Side-chain replacements in a nanobody against a bacterial acetyltransferase

The starting design was a 120-residue nanobody, modelled with all three CDR loops against the [ribosomal protein bS18]-alanine N-acetyltransferase of Gammaproteobacteria. Each effect described here rests on a computed assessment of a predicted structure, with nothing measured.

Target sequence: MSAEARTRPELRRMQLADIDRVMVIERQAYDYPWTARIFQDCLKVGYDGWVLSVDGRQVGHAILTVAAGEAHLLNLTVDPRWQGYGLGRFMLRRLLGYACGERAEALFLEVRPSNAAAVQLYRSEGFEHIGTRPRYYPLPSGREDAWVLRRSCEEPAGA

Starting nanobody: EVQLVESGGGLVQPGGSLTLSCAASGFSIILKNMAWYRQAPGKKRELVAGINFLDYLNYDDSVKGRFTISRDNAKNSVYLQMNSLRAEDTAVYYCAREPRFSTGNKADVWGQGTLVTVSS

Structure prediction before any mutation:
Amino acid sequence: MSAEARTRPELRRMQLADIDRVMVIERQAYDYPWTARIFQDCLKVGYDGWVLSVDGRQVGHAILTVAAGEAHLLNLTVDPRWQGYGLGRFMLRRLLGYACGERAEALFLEVRPSNAAAVQLYRSEGFEHIGTRPRYYPLPSGREDAWVLRRSCEEPAGA
Amino acid sequence: EVQLVESGGGLVQPGGSLTLSCAASGFSIILKNMAWYRQAPGKKRELVAGINFLDYLNYDDSVKGRFTISRDNAKNSVYLQMNSLRAEDTAVYYCAREPRFSTGNKADVWGQGTLVTVSS
Repeated sequence: MSAEARTRPELRRMQLADIDRVMVIERQAYDYPWTARIFQDCLKVGYDGWVLSVDGRQVGHAILTVAAGEAHLLNLTVDPRWQGYGLGRFMLRRLLGYACGERAEALFLEVRPSNAAAVQLYRSEGFEHIGTRPRYYPLPSGREDAWVLRRSCEEPAGA
Repeated sequence: EVQLVESGGGLVQPGGSLTLSCAASGFSIILKNMAWYRQAPGKKRELVAGINFLDYLNYDDSVKGRFTISRDNAKNSVYLQMNSLRAEDTAVYYCAREPRFSTGNKADVWGQGTLVTVSS
């Protein structure tokens, strides 16, 4: 019985039909969620959408684009009820591997400095703070900066 | 050829309104960071309003509440609605595309600009 409880995450390509379920998780995860239209546009222009499932249950998603030797992780989301199980790190590592395999030189992302858990995750996975976008993210009153983080694909396992 | 072409500038009285348009060609504005800048005579070019790829809006404090940036992906165009215009709003207004992942407020595409003059 305890062995049955072991999670088995699976990551697959997002399709347009997934977006309704994506939006359920997205709205639960953020005060300022992406819209369904933004996810649709990402797929329309050819960005790589991903859906995370555990035991057939959709528990997360991501949007990645790889072009011109750069990769950009635009959205990485785990259902709040499934956080704390390492699923964000699982997705991040899989998407970094994919981006580097697609000949990107580096993976870029933006993060709220106040999102301490995400910042910790990214730093522990070798992302470095390379810049700041002032007053980028909305708040109930005012704006919060975005930190721009970068991780090189040249960071070898045995560097 | 990648271009941004502004229109809608002109002479307007203080307190008046004006709508600037920016037509993009050679690329799609879908999921792009777009912005309006302005440059008054003898002054540095300054950000007026931005709309990022997620439609998050950013305004300079001097125009907040008076100006509204918007985009229409179907028309591949960006707009700046300017209300309650003041003499200090007199400038050449530039449409710009900003790199998604640049760490500066630098445009990688600029329009030629459209003159707005606020004068009685």

Residues are numbered sequentially along each chain, without an antibody numbering scheme. In CDR1, I30 and L31 lay against a target helix at D41, with L31 also reaching target C42 and Y47. In CDR2, F53 and L54 met target W34, while N52 and Y56 engaged the target loop containing Y136, Y137 and P138. CDR3 lay across the target's strands, placing R100 against target L74 and F101 against target H72 and F108, and hydrogen bonding through its backbone to target R133. Each variant carried replacements in the nanobody and was compared with the template, the best design up to that point.

The first replacement, I30W in CDR1, made the modelled interface deteriorate sharply. Isoleucine had rested against target D41, but with tryptophan the nanobody could not be placed reliably. The large indole may not have fitted beside the helix, although there were no dependable new contacts to confirm this.

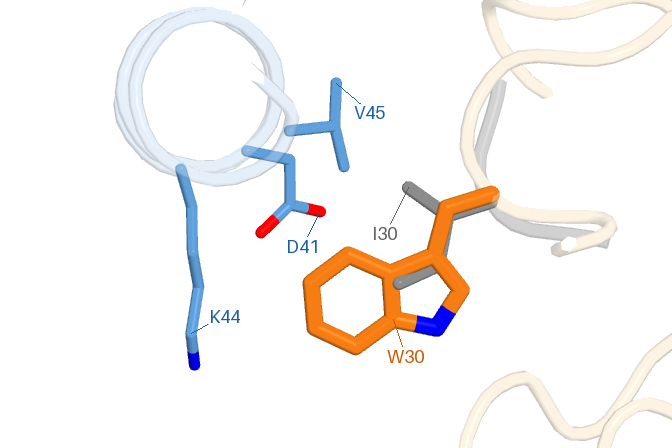
I30W near target D41, K44 and V45, with the old side chain gray, the new one orange and target residues blue, as in every close-up. Throughout, dashed lines are the polar contacts of just the one model drawn; the text counts only contacts that most of the models share.

Together, Y56G in CDR2 and F101I in CDR3 were expected to hurt greatly. Y56 had lain against target Y137 and P138 and hydrogen bonded to the backbone of target Y32, while F101 had covered target H72 and F108. Without these rings, no trustworthy arrangement of the complex emerged. Loss of aromatic surface was a plausible cause, but the blame could not be divided between the replacements.

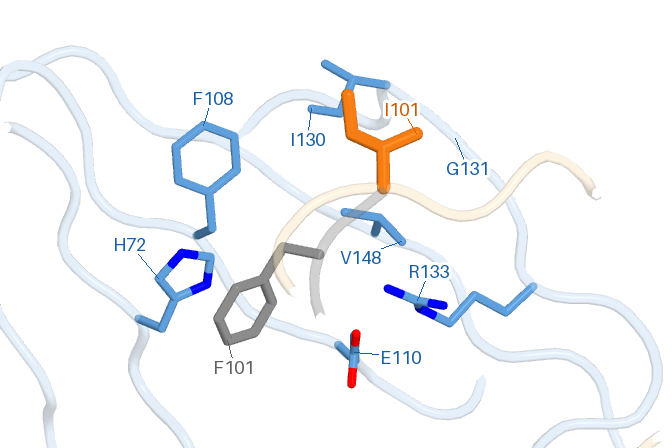
F101I among target H72, F108, E110 and V148.

L57I in CDR2 left the modelled interface about as it was. Both residues hydrogen bonded to target R133's loop neighbour R143 through the backbone, an interaction that need not depend on side-chain branching. A salt bridge between framework D61 and target R135 disappeared at no evident cost. The starting design remained the template.

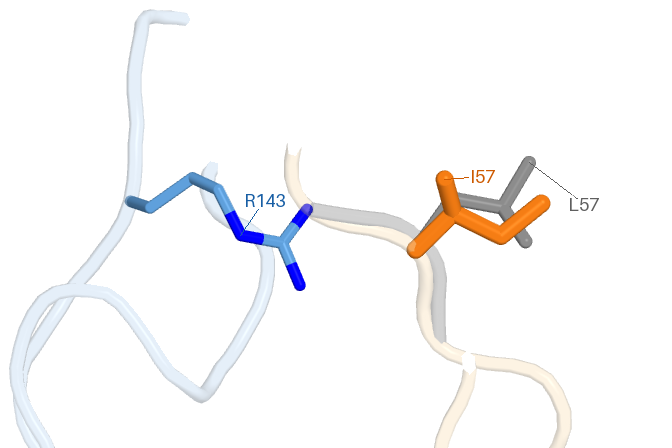
L57I beside target R143.

The modelled interface improved when L54A in CDR2 was combined with R100Q in CDR3. Alanine kept the contact with target W34 but no longer reached I38. Glutamine only grazed target L74, E110 and R133, whereas arginine had leaned on L74 and made a backbone hydrogen bond to R133. Nanobody N58 also settled against target R143. This variant alone could not show which replacement helped, and both passed into the new template.

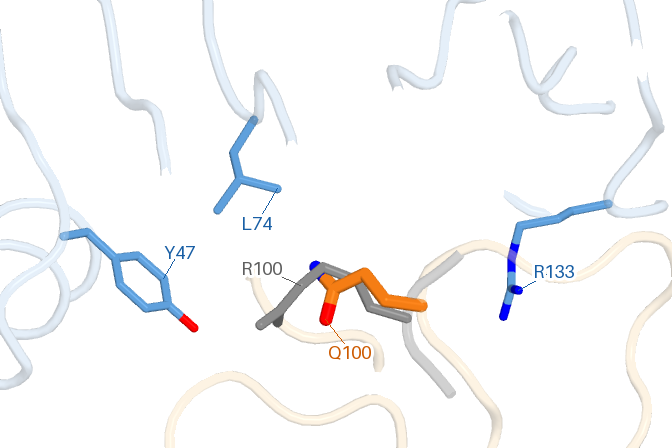
R100Q with target Y47, L74 and R133.

Y56W in CDR2 was expected to make little difference. Tryptophan lay against target Y32, Y137 and P138 as tyrosine had, but lacked its hydrogen bond to the Y32 backbone. This suggested that an aromatic face mattered more than the hydroxyl, or that the larger ring made up for the lost bond. The template kept tyrosine.

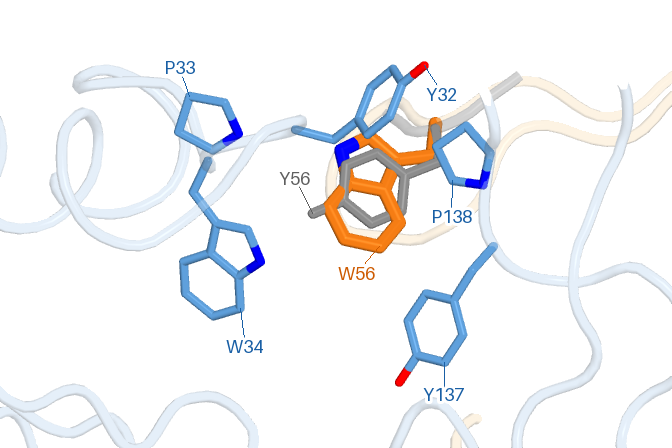
Y56W among target Y32, P33, W34, Y137 and P138.

With N33G in CDR1, the modelled interface held steady. Asparagine had only brushed target R133 and Y136, and glycine made no consistent contact. The amide apparently contributed little, and the replacement was not carried forward.

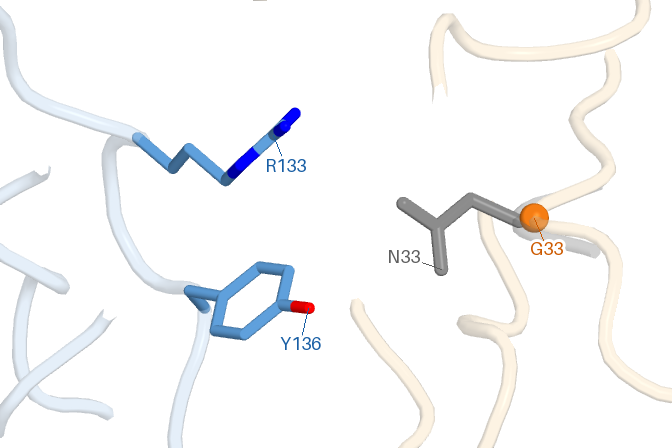
N33G near target R133 and Y136.

Q100R, which restored the CDR3 arginine, improved the modelled interface. In place of glutamine's glancing contacts, arginine lay along target H72 and L74, hydrogen bonded to Y47 and recovered the backbone bond to R133. Its neighbour F101 gained contact with target L109 and E110. This variant became the template. Because it differed from the start only by L54A, it also showed that the alanine was favorable by itself. The smaller side chain may have let CDR2 sit more comfortably against target W34, though the contacts did not establish that.

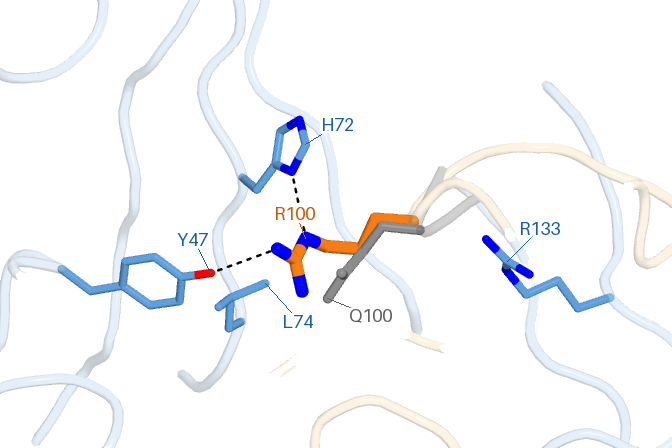
Q100R with target Y47, H72, L74 and R133.

A large deterioration of the modelled interface followed D55W in CDR2. In the template, aspartate formed a salt bridge with target R37, and with tryptophan the prediction settled on no reliable placement. The replacement removed a complementary charge and added considerable bulk, and either could have been responsible.

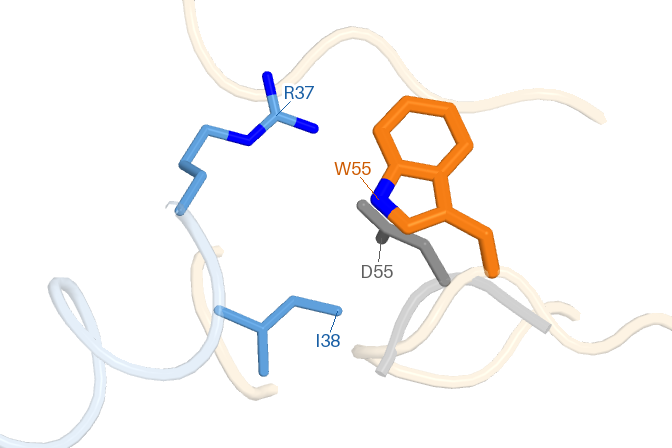
D55W beside target R37 and I38.

L31V in CDR1 was expected to hurt severely. Leucine had nestled among target I38, D41, C42 and Y47, whereas the valine variant could not be positioned with confidence. Valine is also hydrophobic, but it is shorter and branches closer to the backbone, so it probably could not fill the same space along the helix. A chemically conservative replacement can still be a large change in shape.

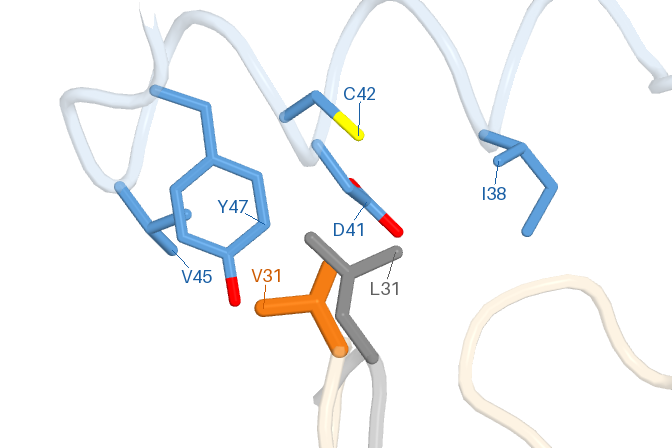
L31V among target I38, D41, C42, V45 and Y47.

R100L in CDR3 produced no appreciable change in the modelled interface. Leucine retained the contact with target H72 and the backbone bond to R133, but gave up the Y47 hydrogen bond and the L74 contact. Elsewhere, nanobody T103 reached target V148, and nanobody D55 lost its salt bridge to target R37. Positive charge thus seemed dispensable at position 100, perhaps because leucine could stand in for the nonpolar stem of arginine. The template kept R100.

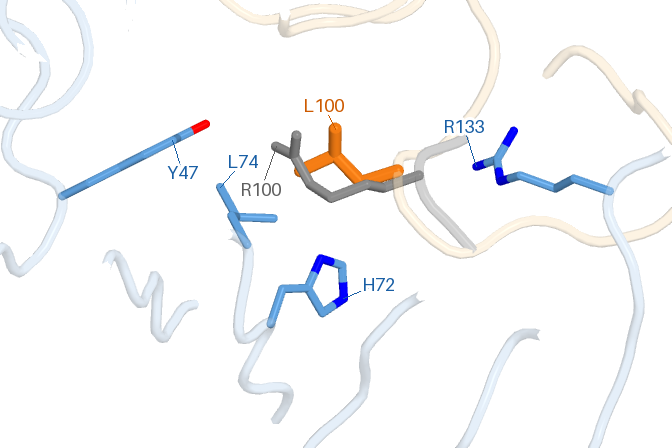
R100L with target Y47, H72, L74 and R133.

Pairing S28T in CDR1 with L57I in CDR2 was expected neither to help nor to hurt. Position 28 had no lasting contact with the target as either serine or threonine. At position 57, a marginal contact with target R143 became a backbone hydrogen bond, without a clear benefit. Neither replacement was retained.

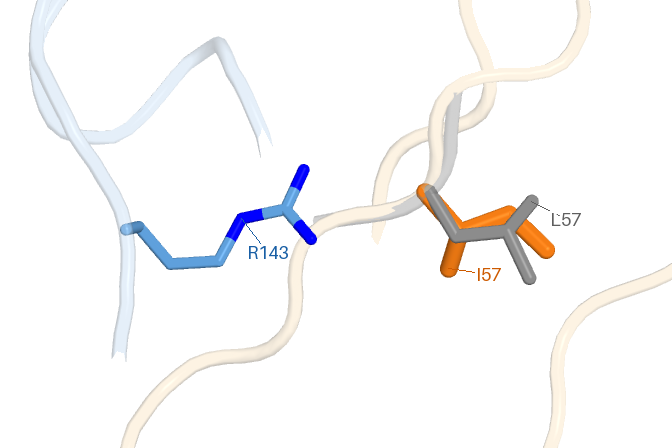
L57I next to target R143.

The variant with N52D in CDR2 and R100N in CDR3 showed a deterioration of the modelled interface. Aspartate preserved asparagine's hydrogen bond and close contact with target Y136. The short N100, however, lost arginine's interactions with target Y47, H72, L74 and R133 and merely skimmed E110. The salt bridge from nanobody D55 to target R37 also went. The contacts pointed toward position 100, in keeping with the poorer showing of glutamine there, but a cost from the new charge at position 52 could not be excluded.

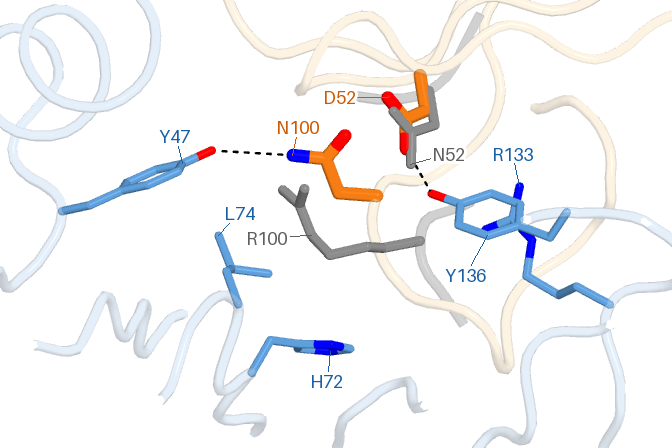
R100N and N52D with target Y47, H72, L74, R133 and Y136.

E98I in CDR3 was expected to help, and it entered the template. Both glutamate and isoleucine made only slight contact with target R133, so the direct contacts did not explain the gain. Nearby, nanobody N105 acquired a hydrogen bond to R133, while the backbone of nanobody R100 lost its own. The benefit may therefore have been indirect, arising from a change in how the loop sat around that target arginine.

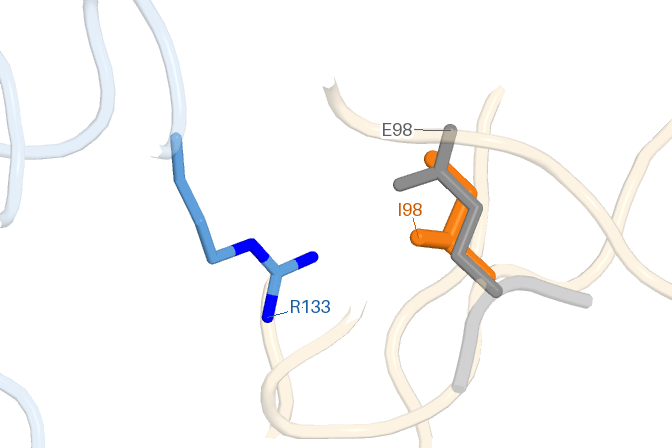
E98I near target R133.

The modelled interface deteriorated with S102G in CDR3. Serine had made a backbone hydrogen bond to target R133, whereas glycine had only faint contacts with target E70, H72, F108 and V148. Nanobody F101 came away from target L74 and F108, and nanobody N58 lost a bond to the backbone of target R135, although T103 gained contact with target I130. Glycine allows more backbone conformations, so serine had probably helped hold the loop in position. It stayed in the template.

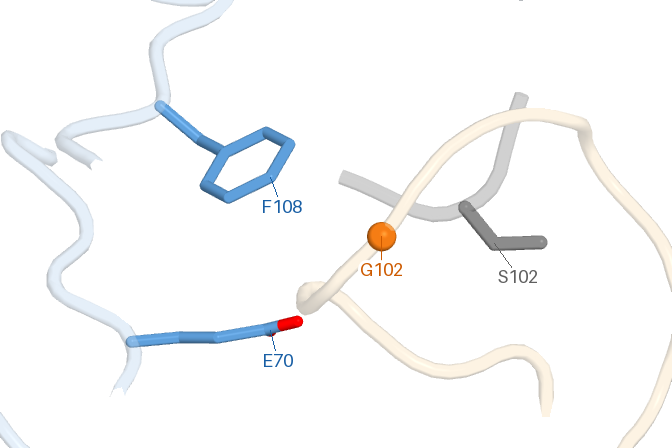
S102G near target E70 and F108, with the old nanobody laid onto the new pose.

N33D in CDR1 improved the modelled interface greatly. Where asparagine had scarcely reached target R133 and Y136, aspartate formed a salt bridge with R133. Nanobody F101 also gained a backbone hydrogen bond to target E110 and lost contact with L74. Aspartate and asparagine are nearly the same size, so charge was the likely cause. That reading also fitted N33G, since removing a neutral amide had sacrificed no such pairing. This variant became the template.

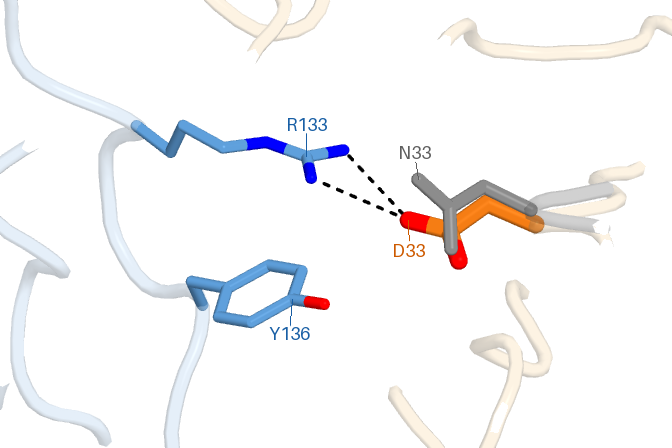
N33D beside target R133 and Y136.

L31H in CDR1 was expected to hurt badly. Histidine still met target D41, C42 and Y47, but it lost leucine's contact with I38. Its flat, polar ring was probably a poor match for this partly hydrophobic patch. Taken with the valine variant, this suggested that position 31 needed both the reach and the nonpolar character of leucine.

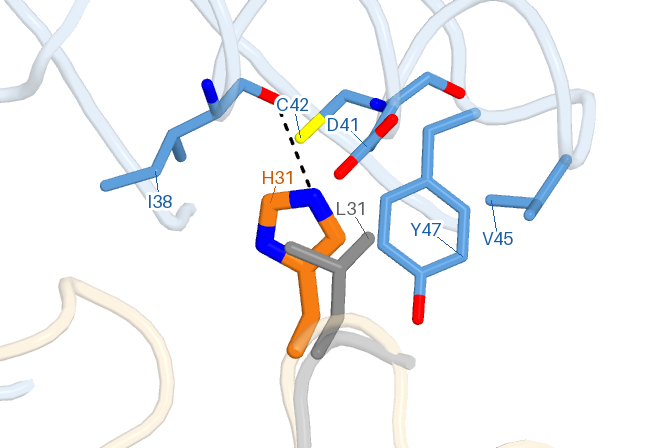
L31H among target I38, D41, C42, V45 and Y47.

After F101S in CDR3, the modelled interface deteriorated steeply. Phenylalanine had spanned target H72, F108, L109, E110 and V148, with a backbone bond to E110, while serine made only passing contact with E70 and H72. Nanobody N58 also parted from target R143, and R100 lost its bond to target Y47. A regained salt bridge from nanobody D61 to target R135 and a backbone bond from R100 to target R133 did not compensate. The ring appeared to anchor CDR3 on the strands, which a small polar side chain could not do.

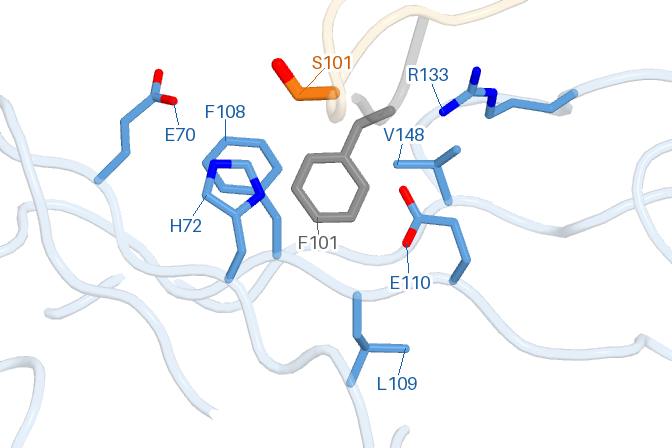
F101S among target E70, H72, F108, L109, E110 and V148.

The combination of R100Y and T103D, both in CDR3, was expected to hurt. Tyrosine kept a hydrogen bond to target Y47 but no longer lay against H72 and L74. Aspartate stayed against target G131 and added a hydrogen bond to the T132 backbone, and nanobody D55 regained its salt bridge with target R37. The lost nonpolar contact may have outweighed these polar gains, but neither replacement was tested alone, and neither was kept.

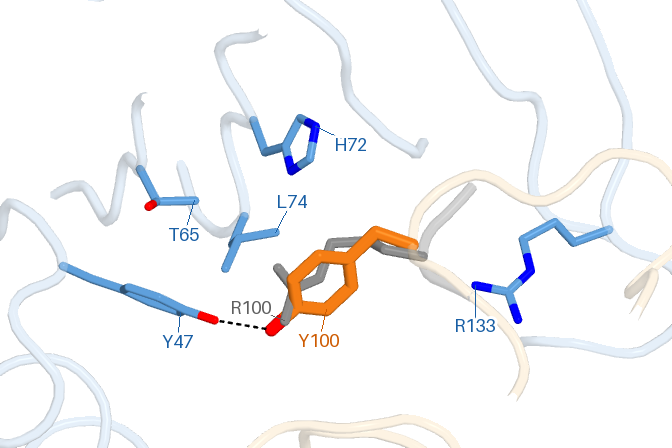
R100Y with target Y47, T65, H72, L74 and R133.

The best design overall carried N33D, L54A and E98I. Its interface was predicted with confidence and was greatly improved over that of the starting design.

Final nanobody: EVQLVESGGGLVQPGGSLTLSCAASGFSIILKDMAWYRQAPGKKRELVAGINFADYLNYDDSVKGRFTISRDNAKNSVYLQMNSLRAEDTAVYYCARIPRFSTGNKADVWGQGTLVTVSS

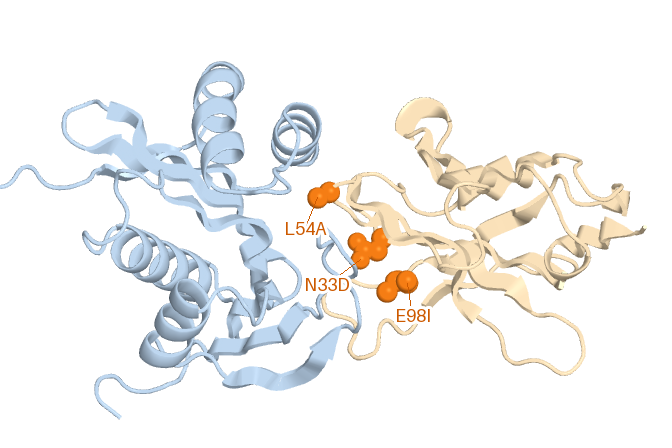
The whole final complex, with the target pale blue, the nanobody pale orange and the side chains that differ from the start shown as orange spheres.

For this target, the predictions favored a binder with well-fitted hydrophobic anchors and a negative charge facing target R133. The clearest anchors were nanobody L31, against the helix around target I38 and C42, and nanobody F101, on the strands around target H72 and F108. Aspartate at nanobody position 33 supplied the charge. In CDR2, the favored arrangement had F53 and a small A54 against target W34, N52 bonded to target Y136, and tyrosine or tryptophan at position 56. In CDR3, it had isoleucine at 98, serine at 102, and arginine or leucine at 100, lying against target H72.

The predictions tolerated conservative replacements at nanobody positions 28 and 57. They disfavored tryptophan at 30 or 55, a shorter or more polar residue at 31, loss of the ring at 101, glycine at 102 and, less certainly, amide side chains at 100.